Researcher: An isoleucine on a helix, with a charged loop beside it, marks the site on our target, a DUF309 domain-containing protein from Campylobacterota. The binder is a nanobody, and each chain is numbered sequentially.

Target: MLSMNEDLEGALKQYIILLDKGEYFDAHEVLEEAWHPLRLNKDPLANLTKGLINGAVAFEHLKRNKSNASEKARKVMTSYEKHKEIYSDEIRYAILFKAACIKIEELKSAYPEVWC

Starting binder: QVQLQESGGGLVQAGGSLRLSCTTSGFDFSDSVLSWFRQAPGEEREFVGAIIVLVNVTDYADSVEGRFTISRDNAKNTFYLQMNSLKTEDTAVYYCARGDLSGGGSSKTGEYAVWGQGTQVTVSS

Folding the sequences together gives this model.
């Protein structure tokens, strides 16, 4: 029940915790709930948040390991790679956004063959 | 009352190692961004590294990454800066600081309300 989702801070905390647990589907869900009001309000952080959502989806593809998992993961990862450039030390919740990006980069390094 | 106290500074030869401690009291450790900064004479305070305690994420300045490691001991309310492969340019007064998870970037001194008094690290050639 996060339709009003004023709790981007809480969603970012949970996203990072869920990434550490390998729960990538749940990670994308909690951040997607926070993302909806950002998108509707045209918040400048909407696309950075969407990039992180797609970052989690990429690792869910790799975890499920269905046909074309690597191709699907690469496709959605382009969203993360594009939108991570929105980050700066001046944005709201910069500390948590940076922590989230650090976790995604750590996960990427565990699958170096996928991103080449 | 929130307090931070650094210890462990001293004189060390280049290539050596040193561990700094920051003992904390008066706040909930889990809601903190805990960081190290340093200041050489005539310079502004420079970010060294931080730990975002709740999610156990560390972040380091490029100049120290790979050489310095932040760790913590929650039972002792203490966090540490392990400094390896020390260089003369690491000579500075080192400060620990505490900030808030809802704040801006961890590298910005203005995001930290509470600071220790500093400990001198001198790296000789």
């Amino acid at each position: 029940m996060l339709s009003m989702n004023e709790d981007l801070e809480g969603a970012l905390k949970q996203y990072i915790i869920l990434l550490d647990k390998g729960e990538y589907f749940d990670a994308h869900e909690v951040l997607e709930e926070a993302w909806h009001p950002l998108r509707l309000n045209k918040d400048p952080l909407a696309n950075l948040t969407k990039g992180l959502i797609n970052g989690a989806v990429a690792f869910e593809h790799l975890k499920r390991n269905k046909s074309n998992a690597s191709e699907k993961a690469r496709k959605v990862m382009t969203s993360y790679e594009k939108h991570k450039e929105i980050y700066s030390d001046e944005i709201r919740y910069a500390i948590l956004f940076k922590a989230a990006c650090i976790k995604i980069e750590e996960l990427k390094s565990a699958y170096p063959e996928v991103w080449c | 009352q929130v307090q931070l106290q650094e210890s462990g500074g001293g004189l060390v030869q280049a290539g050596g190692s040193l561990r700094l401690s920051c003992t904390t009291s008066g706040f909930d450790f889990s809601d903190s961004v805990l960081s190290w900064f340093r200041q050489a004479p005539g310079e502004e305070r420079e970010f060294v590294g931080a730990i975002i305690v709740l999610v156990n994420v560390t972040d380091y300045a490029d100049s120290v990454e790979g050489r310095f490691t932040i760790s913590r001991d929650n039972a002792k309310n203490t966090f540490y800066l392990q400094m390896n492969s020390l260089k003369t340019e690491d000579t500075a007064v080192y400060y620990c600081a505490r900030g808030d998870l809802s704040g801006g970037g961890s590298s910005k001194t203005g995001e930290y309300a509470v600071w220790g008094q500093g400990t001198q690290v001198t790296v000789s050639s």

Modeller: All structures and binding effects here are computed, and none has been tested experimentally. Initially, binder Val33 and Ile52 rest on that isoleucine, target Ile95, while binder Asp59 forms a salt bridge with target Lys98. The nanobody's third binding loop, CDR3, meets target Asp89 and Glu90. Substitutions are always made in the best binder so far, the reference.

Researcher: Do isoleucine 52 to methionine and glycine 103 to valine make a tighter or looser binder?

Modeller: Looser, by prediction. Met52 in CDR2 keeps target Ile95 and adds Ala99, while Val103 in CDR3 only grazes the surface. These contacts don't explain the loss.

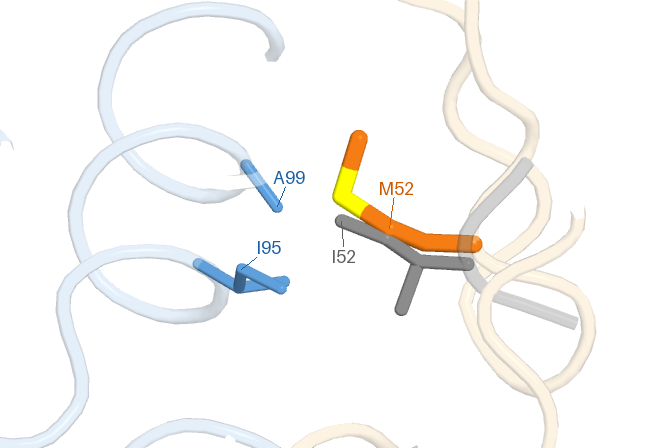
Isoleucine 52 to methionine beside target Ile95 and Ala99, with the old side chain gray, the new orange and target residues blue. Only one of the repeated predictions is pictured each time, with dashes for its possible hydrogen bonds; the text counts only contacts that most of the models share.

Researcher: How does it bind after isoleucine 52 to leucine and valine 55 to leucine?

Modeller: Probably better, the predictions say, so this becomes the reference. Leu52 stays on target Ile95, and Leu55 in CDR2 reaches target Ile17 as well as Ile16. Covering more hydrophobic helix surface may help, though neither substitution is tested alone.

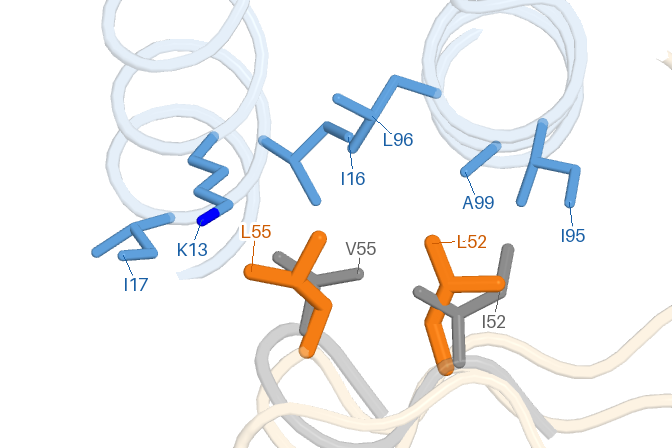
Leucine substitutions at 52 and 55, with target Ile16, Ile17 and Ile95.

Researcher: Do leucine 101 to tryptophan and glycine 103 to phenylalanine improve affinity?

Modeller: No, predicted affinity drops. Trp101 meets target Lys13 and Leu96, as leucine does, and Phe103 merely brushes target Tyr93. The rings seem to add bulk to CDR3 without finding new partners.

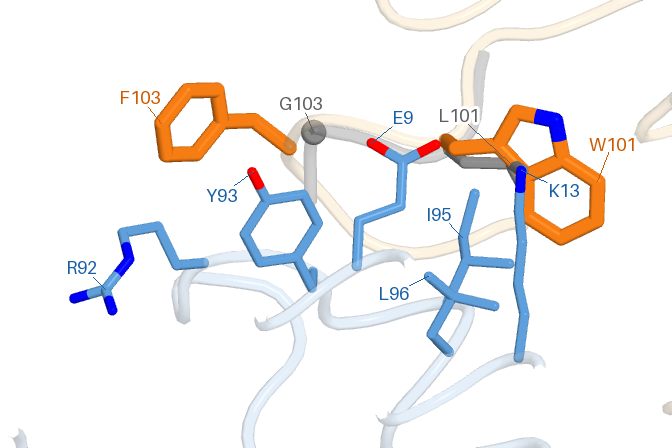
Substitutions to Trp101 and Phe103, with target Lys13, Tyr93 and Leu96.

Researcher: Do glycine 104 to serine and glycine 105 to phenylalanine strengthen or weaken binding?

Modeller: They are predicted to weaken it greatly, leaving no reliable placement. In the reference, Gly105 makes a backbone hydrogen bond with target Asp89, a close approach that side chains might obstruct.

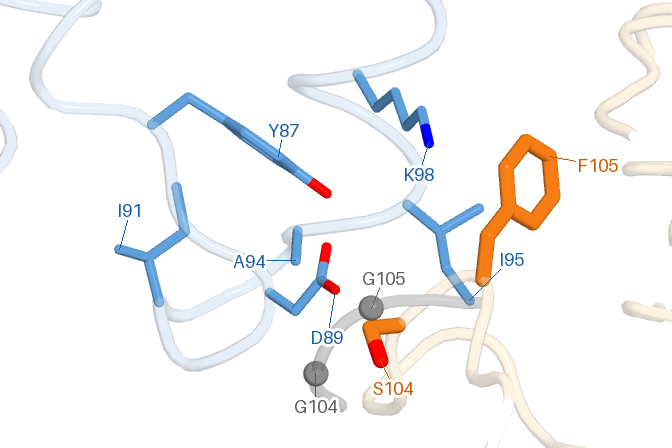
Substitutions to Ser104 and Phe105, with target Asp89, Ile91 and Ile95.

Researcher: How does the design with valine 33 to tyrosine and valine 57 to isoleucine compare?

Modeller: It is expected to bind more weakly. Tyr33 in CDR1 keeps target Ile95, but binder Leu52 and Ser106 lose that contact as Leu101 gains it. Ile57 retains target Ala99 and Lys103 but loses Ile102. The tyrosine may crowd its neighbours.

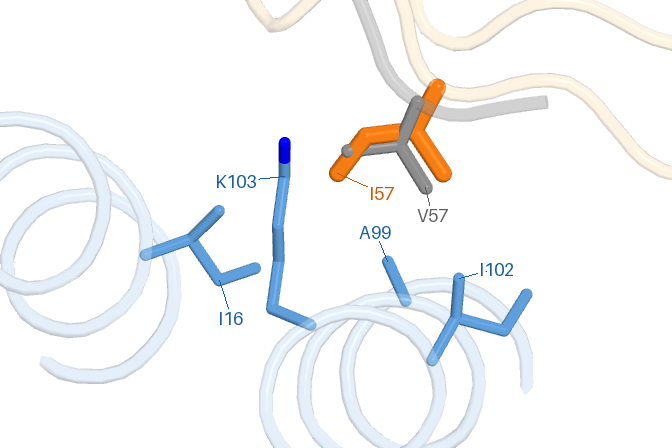
Valine 57 to isoleucine, with target Ala99, Ile102 and Lys103.

Researcher: What do glycine 104 to serine and glycine 105 to arginine do to the bound state?

Modeller: They destabilise it in the model. Ser104 gains a backbone hydrogen bond with target Ile95, and Arg105 pairs with target Glu90. However, binder Lys108 loses its own salt bridge there, and positions 105 and 107 lose their hydrogen bonds to target Asp89. With Ser104 in both designs, arginine does less harm than phenylalanine, perhaps because it suits this acidic loop.

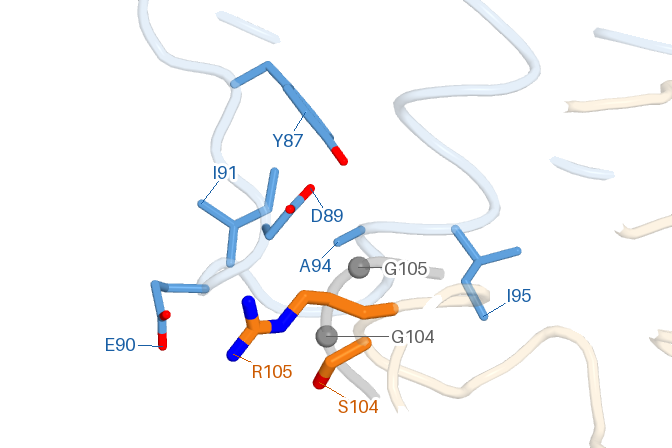
Substitutions to Ser104 and Arg105, with target Asp89, Glu90 and Ile95.

Researcher: Is binding tighter or looser with leucine 101 to aspartate and glycine 104 to tyrosine?

Modeller: Far looser, as computed, with no dependable pose. Aspartate puts a charge where leucine touches target Lys13 and the nonpolar Leu96, and tyrosine may not fit where glycine skims target Ala94 and Ile95.

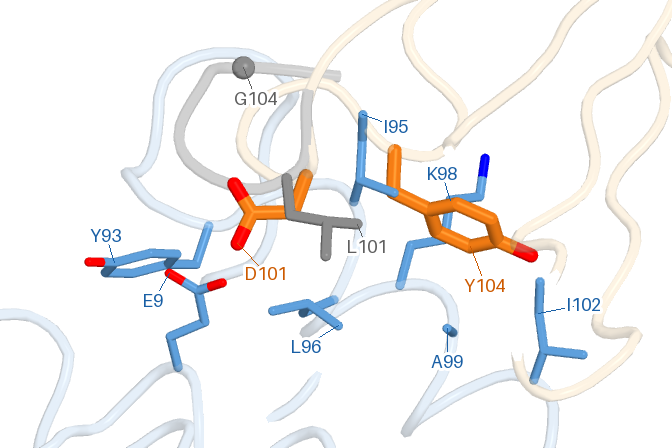
Substitutions to Asp101 and Tyr104, laid onto the reference pose near target Tyr93, Ile95 and Leu96.

Researcher: How well does it bind after aspartate 59 to glutamate and serine 107 to asparagine?

Modeller: Probably less well, by prediction. Glu59 in CDR2 keeps the salt bridge to target Lys98 but loses Ile102, and Asn107 still hydrogen-bonds to target Asp89. The chemistry is preserved, so the extra length may be the difficulty.

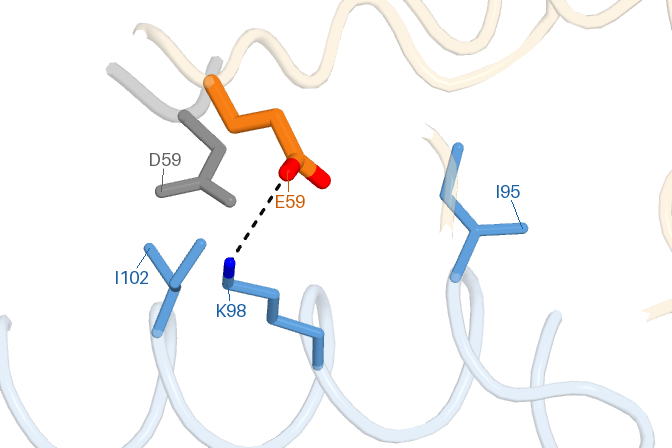
Aspartate 59 to glutamate, with target Ile95, Lys98 and Ile102.

Researcher: Does affinity improve with aspartate 59 to glycine and serine 107 to tyrosine?

Modeller: No, computed affinity falls sharply, and the binder's position is uncertain. Glycine cannot form the salt bridge to target Lys98, and tyrosine may be too large to replace serine against target Asp89.

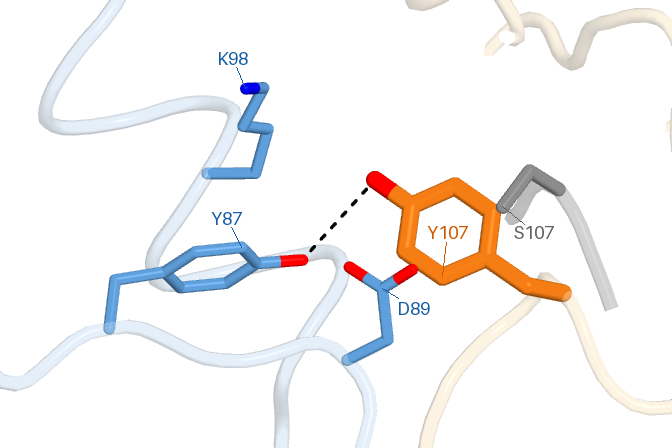
Serine 107 to tyrosine, with target Tyr87, Asp89 and Lys98.

Researcher: Would valine 57 to glutamate and aspartate 59 to asparagine strengthen or weaken binding?

Modeller: They are predicted to weaken it severely, and no trustworthy complex emerges. Glutamate brings charge to valine's contact with target Ala99 and Ile102, while asparagine removes the charge facing target Lys98. Either could be responsible.

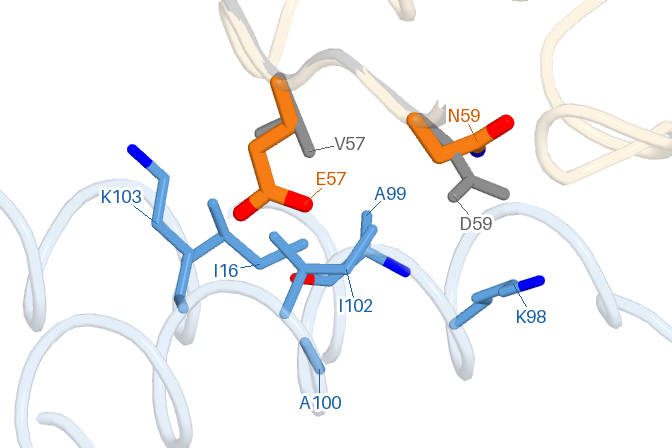
Substitutions to Glu57 and Asn59, laid onto the reference pose near target Lys98, Ala99 and Ile102.

Researcher: How about aspartate 31 to isoleucine with glycine 104 to lysine?

Modeller: Modelled binding is much weaker, without a settled pose. Asp31 in CDR1 only grazes target Lys13, though their opposite charges may attract, and lysine may lack room at 104 beside target Ala94.

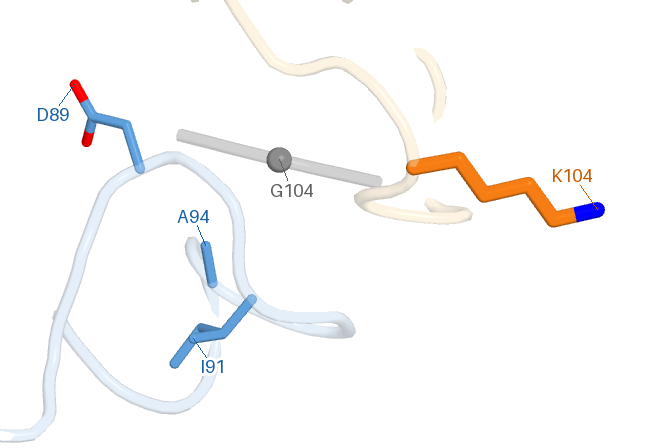
Glycine 104 to lysine, laid onto the reference pose near target Asp89, Ile91 and Ala94.

Researcher: How do leucine 52 to valine and leucine 54 to serine affect the bound state?

Modeller: They are predicted to stabilise it, and this becomes the reference. Val52 touches target Leu96 as well as Ile95, and Ser54, replacing a leucine with no steady contact, brushes target Lys13. The binder shifts: Asp59 reaches target Ile95, while Leu101 and Ser106 gain hydrogen bonds to target Tyr93 and Asp89 respectively. Val33 leaves target Ile95, and Val57 leaves target Ala99 and Ile102. Smaller side chains may allow a better seating.

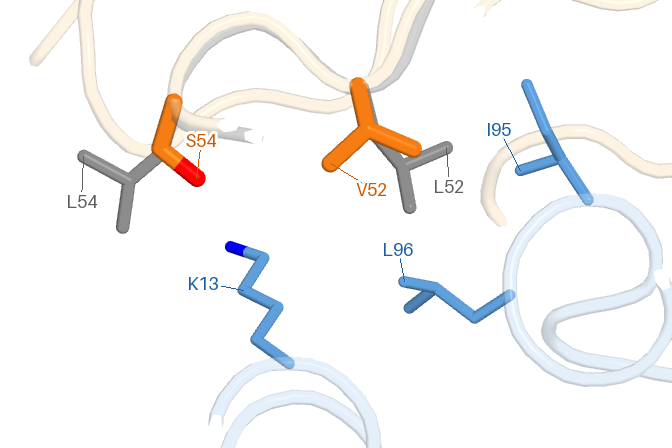
Substitutions to Val52 and Ser54, with the old binder laid onto the new pose near target Lys13, Ile95 and Leu96.

Researcher: Do valine 57 to asparagine and aspartate 59 to tryptophan tighten or loosen binding?

Modeller: They loosen it greatly in the prediction, which cannot place the binder reliably. Both original residues lie against target Ile95, so the pair probably disturbs that contact besides removing the salt bridge to target Lys98.

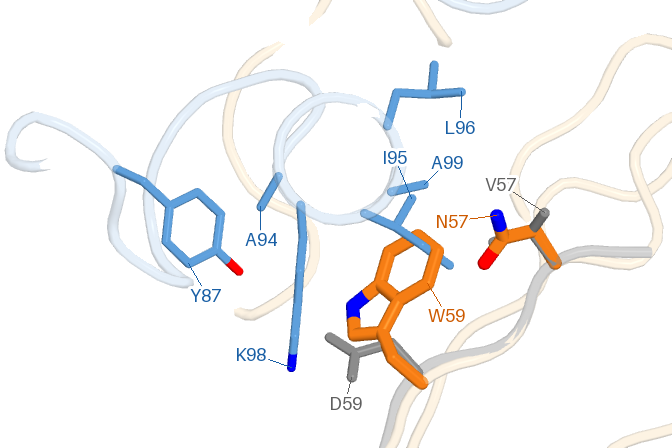
Substitutions to Asn57 and Trp59, laid onto the reference pose near target Ile95 and Lys98.

Researcher: How does it bind after valine 57 to isoleucine and leucine 101 to serine?

Modeller: Probably better, according to the model, and both carry forward. Ile57 extends valine's contact with target Ile95 to Ile16 and Ala99. Ser101 keeps the backbone hydrogen bond to target Tyr93, and Gly105 gains one with target Ile95. Ile57 also appears in the weaker Tyr33 design, so its value may depend on pose and partners.

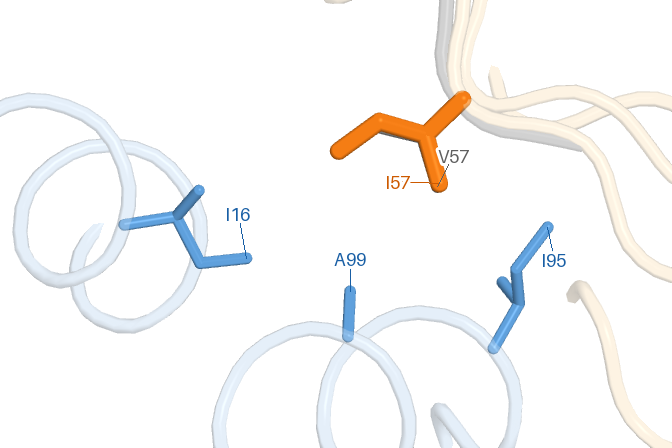
Valine 57 to isoleucine, with target Ile16, Ile95 and Ala99.

Researcher: Do serine 54 to leucine and isoleucine 57 to threonine improve affinity?

Modeller: No, predicted affinity drops steeply. Position 54 grazes target Lys13 either way, but Thr57 loses target Ile16 and hardly reaches Ile95 or Ala99. The smaller, more polar threonine is the likelier cause.

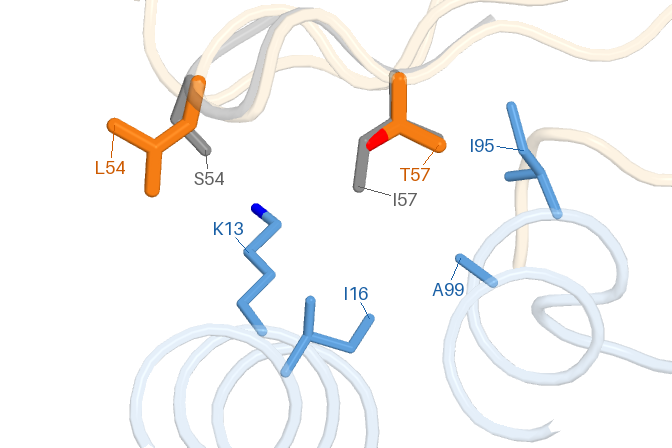
Substitutions to Leu54 and Thr57, with target Lys13, Ile16, Ile95 and Ala99.

Researcher: Do serine 102 to tryptophan and serine 106 to glutamate strengthen or weaken binding?

Modeller: They are expected to weaken it greatly, leaving the pose unresolved. Ser102 has a backbone hydrogen bond to target Arg92, and Ser106 bonds to the backbone of target Asp89, Glu90 and Ile91. Tryptophan may crowd this acidic loop, and glutamate may be repelled.

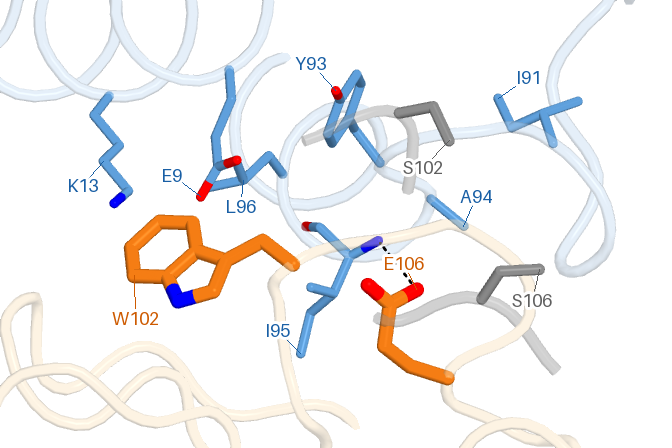
Substitutions to Trp102 and Glu106, with target Ile91, Tyr93 and Ile95.

Researcher: How does threonine 58 to leucine with glycine 104 to tyrosine compare?

Modeller: Computed binding is far weaker, with no convincing placement. Thr58 in CDR2 only skims target Ile95, as does Gly104. Every design replacing Gly104 fares worse, suggesting a need for its smallness or flexibility, though it never changes alone.

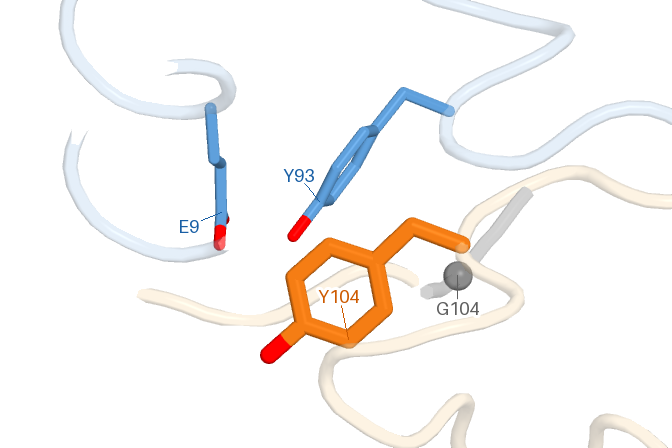
Glycine 104 to tyrosine, with target Glu9 and Tyr93.

Researcher: What happens to the bound state with glycine 103 to phenylalanine and glycine 105 to methionine?

Modeller: It is strongly destabilised in the model, and its geometry is uncertain. Gly103 lightly touches target Glu9 and Tyr93, and Gly105 bonds to target Ile95 through their backbones. Bulky replacements may distort this stretch of CDR3.

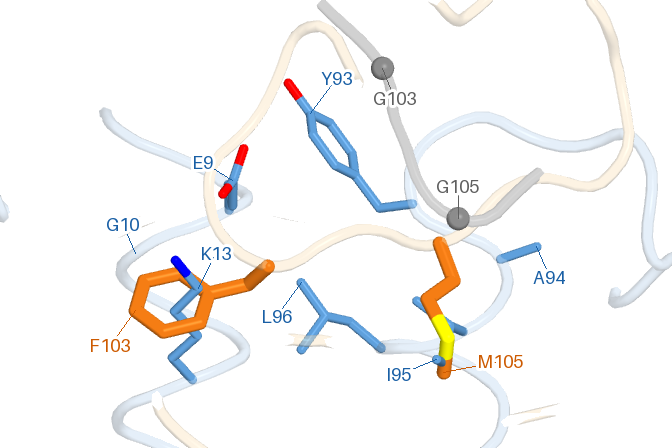
Substitutions to Phe103 and Met105, laid onto the reference pose near target Glu9, Tyr93 and Ile95.

Researcher: Which design is best overall?

Modeller: The one carrying Val52, Ser54, Leu55, Ile57 and Ser101. It is predicted to bind far better than the start, with a confidently modelled interface.

Final binder: QVQLQESGGGLVQAGGSLRLSCTTSGFDFSDSVLSWFRQAPGEEREFVGAIVVSLNITDYADSVEGRFTISRDNAKNTFYLQMNSLKTEDTAVYYCARGDSSGGGSSKTGEYAVWGQGTQVTVSS

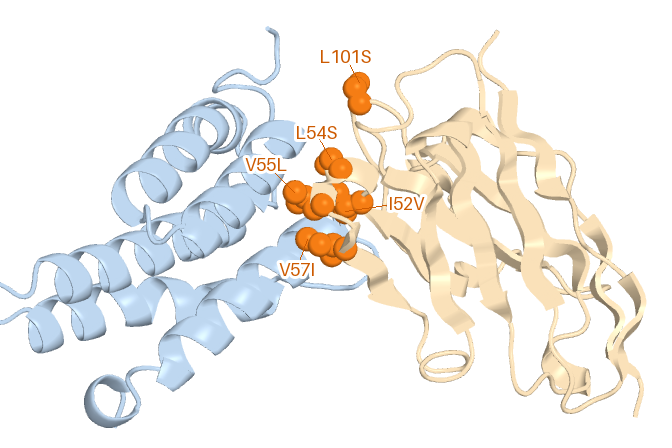
The final complex, target pale blue and binder pale orange, with side chains that differ from the start as orange spheres.

Researcher: What does this target want from a binder?

Modeller: The predictions favour moderately sized aliphatic side chains on its helices: Val52 on target Ile95 and Leu96, Leu55 on target Ile16 and Ile17, and Ile57 spanning target Ile16, Ile95 and Ala99. Around that patch they favour acids, with binder Asp31 and Asp59 pairing with target Lys13 and Lys98 respectively.

In CDR3 they favour serines at 101, 102, 106 and 107 and glycines at 103 to 105, which appear to let it hydrogen-bond closely along the target from Asp89 to Ile95. Substitutions come in pairs, so individual roles remain inferences, but the predictions argue against bulk in that stretch, a polar residue at 57, or replacing Asp59.